A nanobody against a fish immunoglobulin domain

The target was an immunoglobulin domain-containing protein from Muraenolepis orangiensis, and the sequence used may represent a single domain of it. Its binding site combined exposed strands with adjoining loops that carried charges of both signs.

Target sequence: MAPRGAHSVMALVGDDVTLSYDTKQLTDISEETVEWFRMDLKPDRVHLHEDHRTFYKQQNPAYRGRTVLSEEDLERGIISLRLSHVRLADEGNYICLFSPVYNQYTVQLLVANRKSLNVQQ

Starting nanobody sequence: EVQLVESGGGLVQPGGSLTLSCAASGFTGVIDLMAWYRQAPGKKRELVAFIQEDGSTRYMDSVKGRFTISRDNAKNSVYLQMNSLRAEDTAVYYCAAMDADSDLYSWGQGTLVTVSS

Structure prediction before any mutation:
Amino acid sequence: MAPRGAHSVMALVGDDVTLSYDTKQLTDISEETVEWFRMDLKPDRVHLHEDHRTFYKQQNPAYRGRTVLSEEDLERGIISLRLSHVRLADEGNYICLFSPVYNQYTVQLLVANRKSLNVQQ
Amino acid sequence: EVQLVESGGGLVQPGGSLTLSCAASGFTGVIDLMAWYRQAPGKKRELVAFIQEDGSTRYMDSVKGRFTISRDNAKNSVYLQMNSLRAEDTAVYYCAAMDADSDLYSWGQGTLVTVSS
């Protein structure tokens, strides 16, 4: 079994970040089911896109309202999940599956603290 | 204007070692966060490692234990020691620096690392 960690991105606490994957297969994959999850969470679902809409069934509550999948990018064969207002607890490995299942795609998100500039003056 | 210049790339054999350097200019004071990214042919640019002003480091899983990021705050320089190199480490490596306010910085032109027998 090969180790994970093929791709990684960084975000600062409070910023938005995009986890993306170019399938290179079809120009339009908007009809496919796309799921993002973290195996270390319970429930493990971060985002489910099916039938051109977001399903909140079994989404981990920590992600409620903070995830958006780009329908426009799906029409171009690109899976793009935007995560808003990143927190330290968001750091981890995000697995993307889309139907039909070809390859499991993993993105590691590393989260950096912000240096405080609100110094005592 | 902030400018970043990478150096130290080259051709190495699998299992070999290489040190990358990046000198930053146009900053006042100490840069909060410095990072290395890489881009392999046909793939998107990915974070390899970063180091913050306080010395804390983070690594992508695939390089943890093999790569070491370090910095010299007096020179506004960041380094990447790469050991136990593998073919999958072949990429153009880019240096990046971020302000305390988290603004994006420009990338340098990159330095090519090729791992091949």

Residues are numbered sequentially along each chain, without an antibody numbering scheme. Every gain, loss and neutral effect described here was computed rather than measured, as was every structure.

In the starting complex, the binder's framework residue L47 paired backbone to backbone with target S8 and lay against target V9, M10 and L110. Binder L33, F50 and M98, from CDR1, CDR2 and CDR3 respectively, gathered around target M10. Polar contacts included a salt bridge from binder R58 to target E91 and hydrogen bonds from binder D61 to target N93 and Q108. Each variant carried substitutions in the binder and was compared with the current lead, initially the starting design.

The D32S/L33W variant was flagged for a large loss of predicted affinity. In CDR1, D32 had grazed target K115 and L33 had rested on target M10, but the variant could not be placed reliably. Tryptophan may have been too bulky beside the methionine, although its effect was not separated from that of D32S.

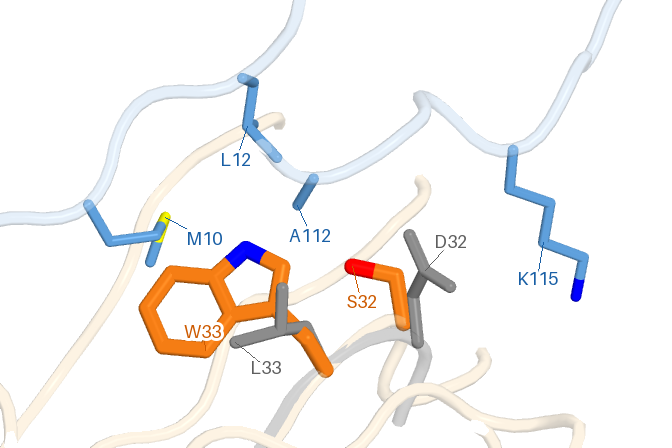
D32S/L33W is laid onto the earlier pose, with old side chains gray, new ones orange, and target M10, L12, A112 and K115 blue. These views use one predicted model apiece and draw its polar contacts as dashes; only those that persist from model to model count as bonds in the text.

The Q52N/A100W/S102E variant looked like a far worse binder in the model, with no dependable binding geometry. Binder Q52 in CDR2 had hydrogen-bonded to the backbone of target N113, while in CDR3 A100 had only brushed target L117 and S102 had lacked a steady partner. The shorter amide may have fallen out of reach, or the added bulk and charge may have disturbed CDR3.

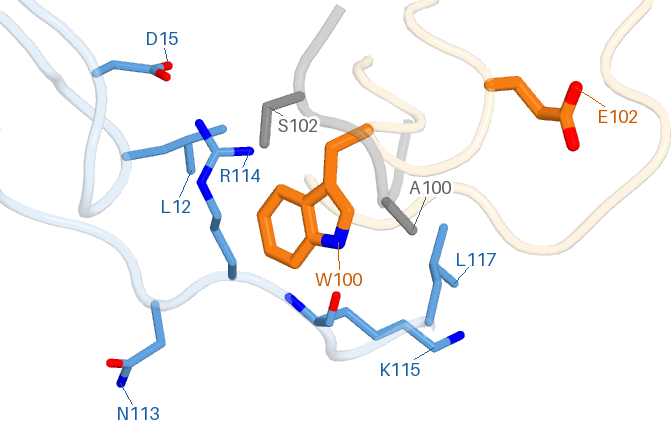
A100W and S102E are overlaid on the earlier pose beside target L12, D15, R114 and K115.

For this binder, R58Y was predicted to hinder binding severely. The CDR2 arginine had both paired with target E91 and leaned on target L110, and without it no convincing complex emerged. Tyrosine offers a nonpolar surface but no positive charge, which suggested that the salt bridge mattered.

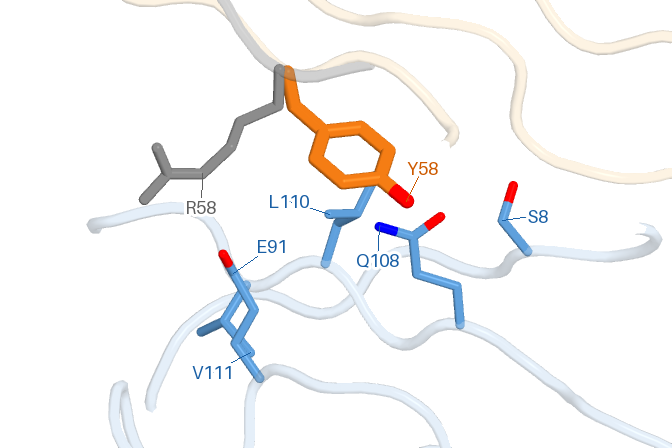
R58Y is overlaid on the earlier pose near target E91, Q108 and L110.

A100Y registered as a gain in predicted affinity and became the current lead. Where alanine had scarcely reached target L117, tyrosine settled against target L12 and K115, and its backbone hydrogen-bonded to target R114. This broader CDR3 contact apparently outweighed a new approach between like charges, binder D103 and target D15.

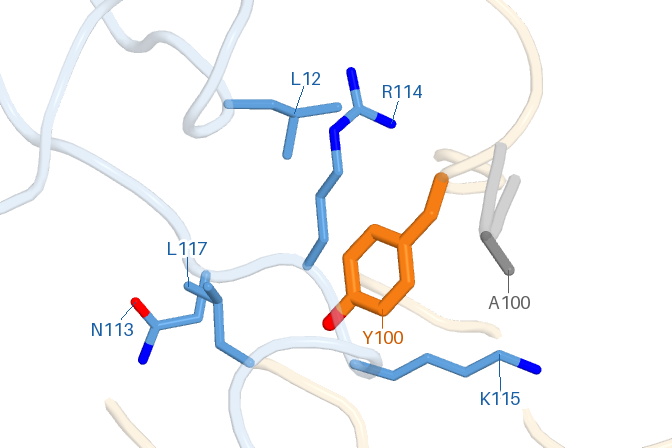
A100Y is shown with target L12, R114, K115 and L117.

The L33I/Y59F variant looked like a better binder in the model, and both substitutions were carried forward. Isoleucine kept the CDR1 contact with target M10, perhaps fitting it better through its different branching. In CDR2, Y59 had made a backbone hydrogen bond to target Q108, whereas F59 only skimmed target Q108 and L110. The contacts alone did not explain the gain.

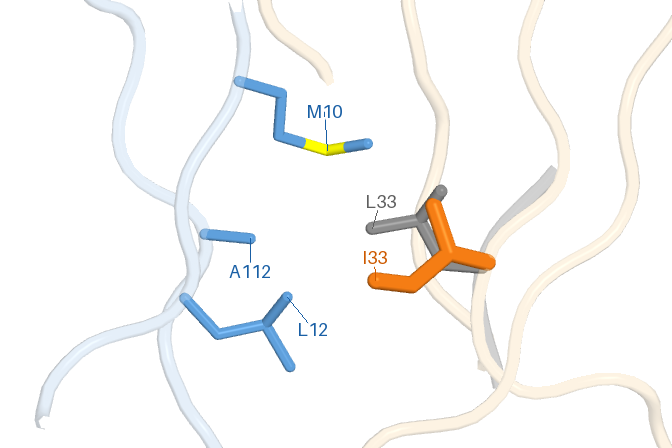
L33I is shown with target M10, L12 and A112.

Together, D32E/F50E/R58L were expected to hinder binding greatly. Binder D32 had no steady partner in the current lead, but F50 had covered target M10 and A112, and R58 had engaged target E91 and L110. The variant found no reliable placement. Either putting a carboxylate against a nonpolar patch or removing the salt bridge could have been responsible.

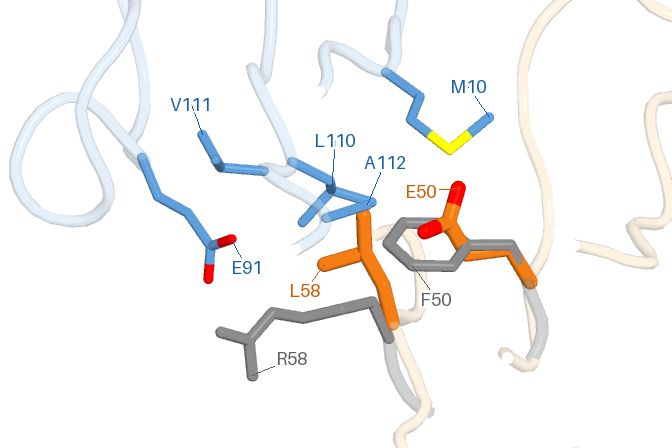
F50E and R58L are laid onto the earlier pose with target M10, E91, L110 and A112.

The reversion F59Y left predicted affinity about the same, so F59 stayed. Either ring made only glancing contact with target Q108 and L110. Since the hydroxyl made little difference, the earlier gain from L33I/Y59F probably belonged to the isoleucine.

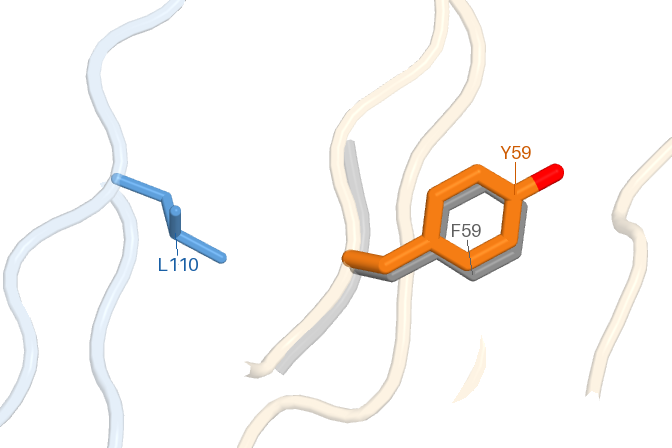
F59Y is shown beside target L110.

The D101S variant looked neither better nor worse than the current lead in the model and was not adopted. This CDR3 position traded a faint contact with target R114 for one with target K115, and the binder shifted. Binder D32 gained a salt bridge to target K115, while binder Y100 lost its backbone hydrogen bond to target R114 and bonded to the backbone of target K115. These changes may have offset one another.

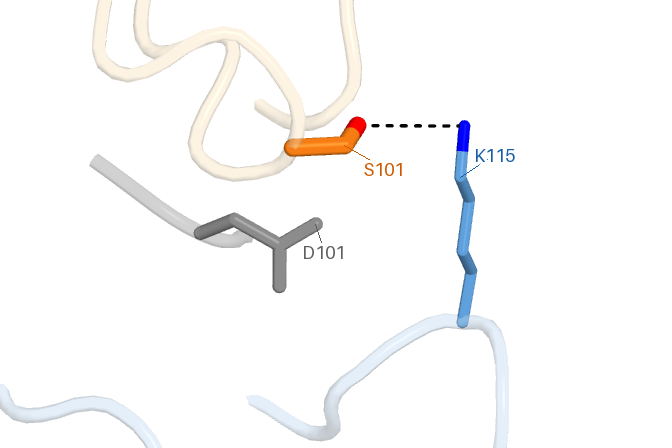
D101S is shown near target K115, with the old binder laid onto the new pose.

R58K/F59P was predicted to hinder binding badly, and it yielded no trustworthy complex. Lysine kept the positive charge but lacked the reach and forked tip of the arginine that had met target E91. Proline replaced a residue with little target contact, yet could have distorted the neighbouring CDR2 backbone. The pair therefore left open whether lysine alone would serve.

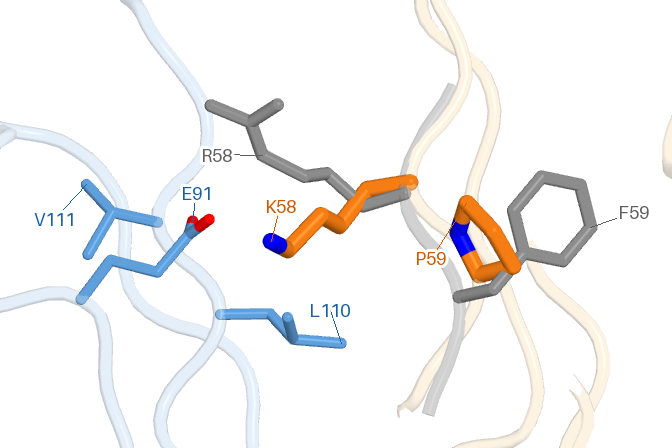
R58K/F59P is overlaid on the earlier pose with target E91, L110 and V111.

I33V/F50P/Y100F was flagged for a steep fall in computed affinity. Binder I33 and F50 had both pressed on target M10, and Y100 had lain against target L12, but the variant's position was uncertain. Proline was a plausible culprit because it removed an aromatic face and tends to disrupt strands, though no substitution was tested alone.

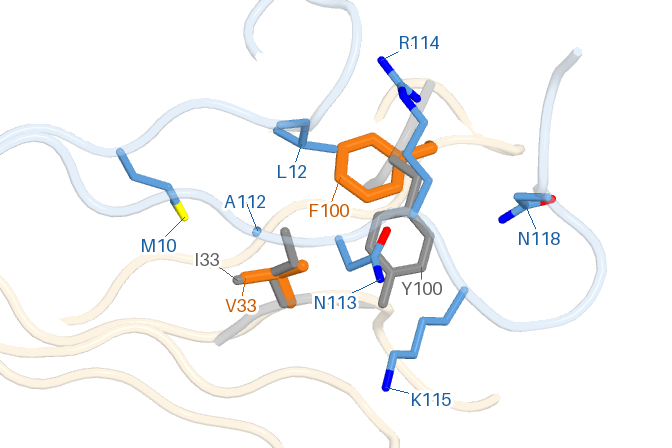
I33V and Y100F are laid onto the earlier pose near target M10, L12, A112 and R114.

The Y100R variant looked like a much worse binder in the model. Arginine kept the backbone hydrogen bond to target R114 but gave up the packing against target L12. New contacts from binder E53 to target K115 and from binder S102 to target L12 and D15 did not compensate. A positive side chain may have been poorly suited to the neighbourhood of target R114 and K115.

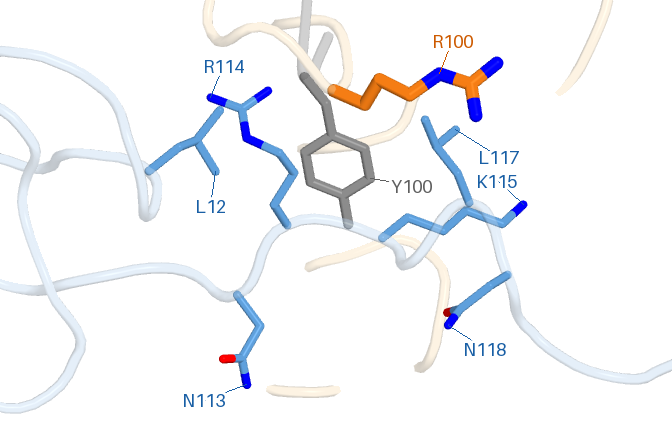
Y100R is shown with target L12, R114, K115 and L117.

For this binder, Y100D/D101S/L104P was predicted to help binding, and it became the current lead. Aspartate also gave up target L12 and kept the backbone bond to target R114, but its charge plausibly suited that basic loop. Elsewhere in CDR3, S101 lightly touched target L12 and D15, and position 104 had no steady contact before or after. Binder E53 gained a salt bridge to target K115, binder D32 settled against the same lysine, and binder E46 met target H7. D101S had been neutral alone, which pointed toward the other substitutions or the combination.

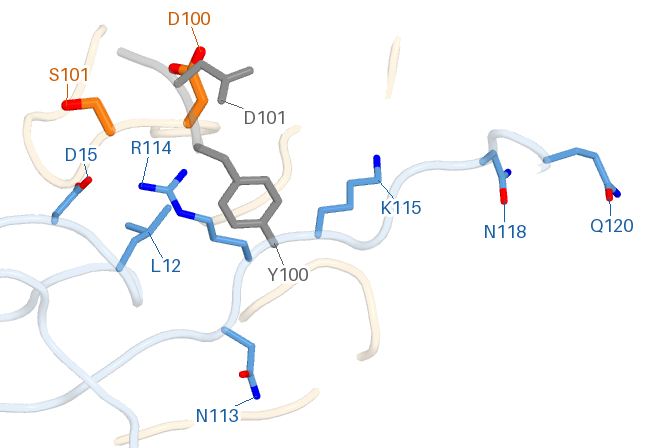
Y100D and D101S are shown with target L12, D15, R114 and K115.

S101G registered as a loss of predicted affinity. Serine and glycine alike only grazed target L12 and D15, and binder E53 even gained packing against target K115, so the contacts did not account for the result. Glycine may have made CDR3 more flexible and costlier to order.

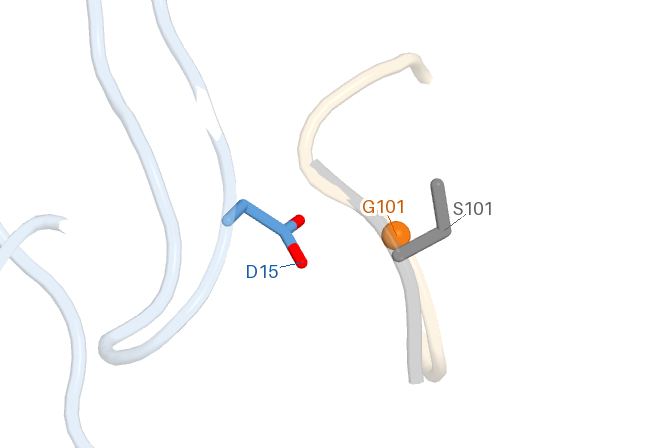
S101G is shown beside target D15.

The R58N/S102I variant looked far worse than the current lead in the model and had no credible placement. In that lead, binder S102 nestled against target A11 and D15, hydrogen-bonding to the latter and to the backbone of target L12. Isoleucine removed its hydroxyl, while asparagine removed the charge facing target E91. Either loss might have been enough.

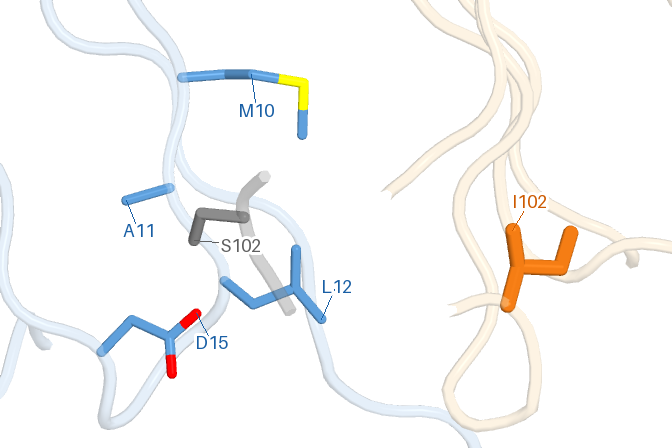
S102I is overlaid on the earlier pose with target M10, A11, L12 and D15.

Q52L/D100S/S102G was expected to hinder binding severely, and no well-defined complex resulted. Leucine could not reproduce the hydrogen bond from binder Q52 to the backbone of target N113. Serine removed the negative charge near target R114, and glycine removed the hydroxyl beside target L12 and D15. The cost of each polar group remained unresolved.

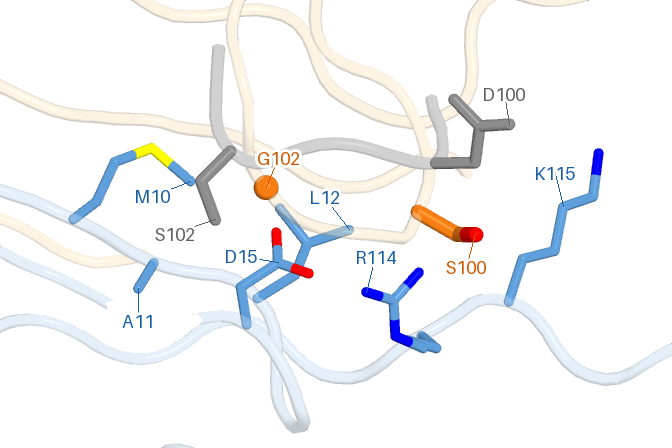
D100S and S102G are laid onto the earlier pose near target L12, D15, R114 and K115.

I33F was flagged for a large loss of predicted affinity. Isoleucine had contacted target M10 and L12, whereas phenylalanine lay against target L12 and A112. Binder F50 gained contact with target L110, and binder R58 bonded to the backbone of target V111. However, binder E53 lost its salt bridge, and binder Q52 and S102 lost their packing against target A112 and D15, respectively. The larger ring apparently abandoned the methionine and unsettled the surrounding interface.

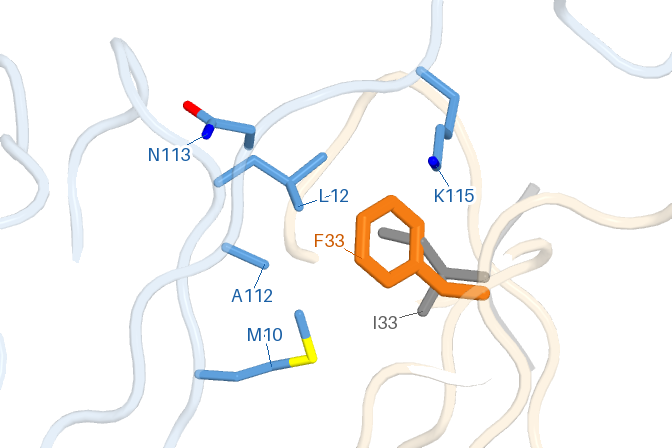
I33F is shown with target M10, L12, A112 and K115.

The best design overall carried L33I/Y59F/A100D/D101S/L104P relative to the start. It was predicted to bind far better than the starting nanobody, with a confidently modelled interface.

Final nanobody sequence: EVQLVESGGGLVQPGGSLTLSCAASGFTGVIDIMAWYRQAPGKKRELVAFIQEDGSTRFMDSVKGRFTISRDNAKNSVYLQMNSLRAEDTAVYYCAAMDDSSDPYSWGQGTLVTVSS

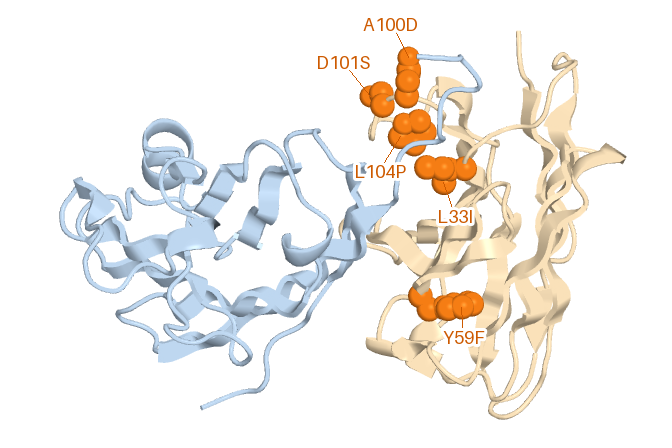
The whole final complex is shown with the target pale blue, the binder pale orange and the side chains that differ from the start as orange spheres.

The predictions favored a binder that surrounded target M10 with nonpolar side chains: a compact, branched I33, an aromatic F50 and M98. Binder L47 and D61 held the target's strands, although they, like M98, were never varied. Around this core, the favored design used R58 to pair with target E91, the Q52 amide to reach the backbone of target N113, and the small hydroxyl side chain of S102 beside target L12 and D15. Acidic D32, E53 and D100 faced the target's R114 and K115. Tyrosine also served at binder position 100, and position 59 accepted either phenylalanine or tyrosine.

The predictions disfavored a large ring at binder position 33, arginine at 100, glycine at 101 and every variant that replaced R58. Replacing F50, Q52 or S102 also looked risky, though that evidence came only from combined substitutions.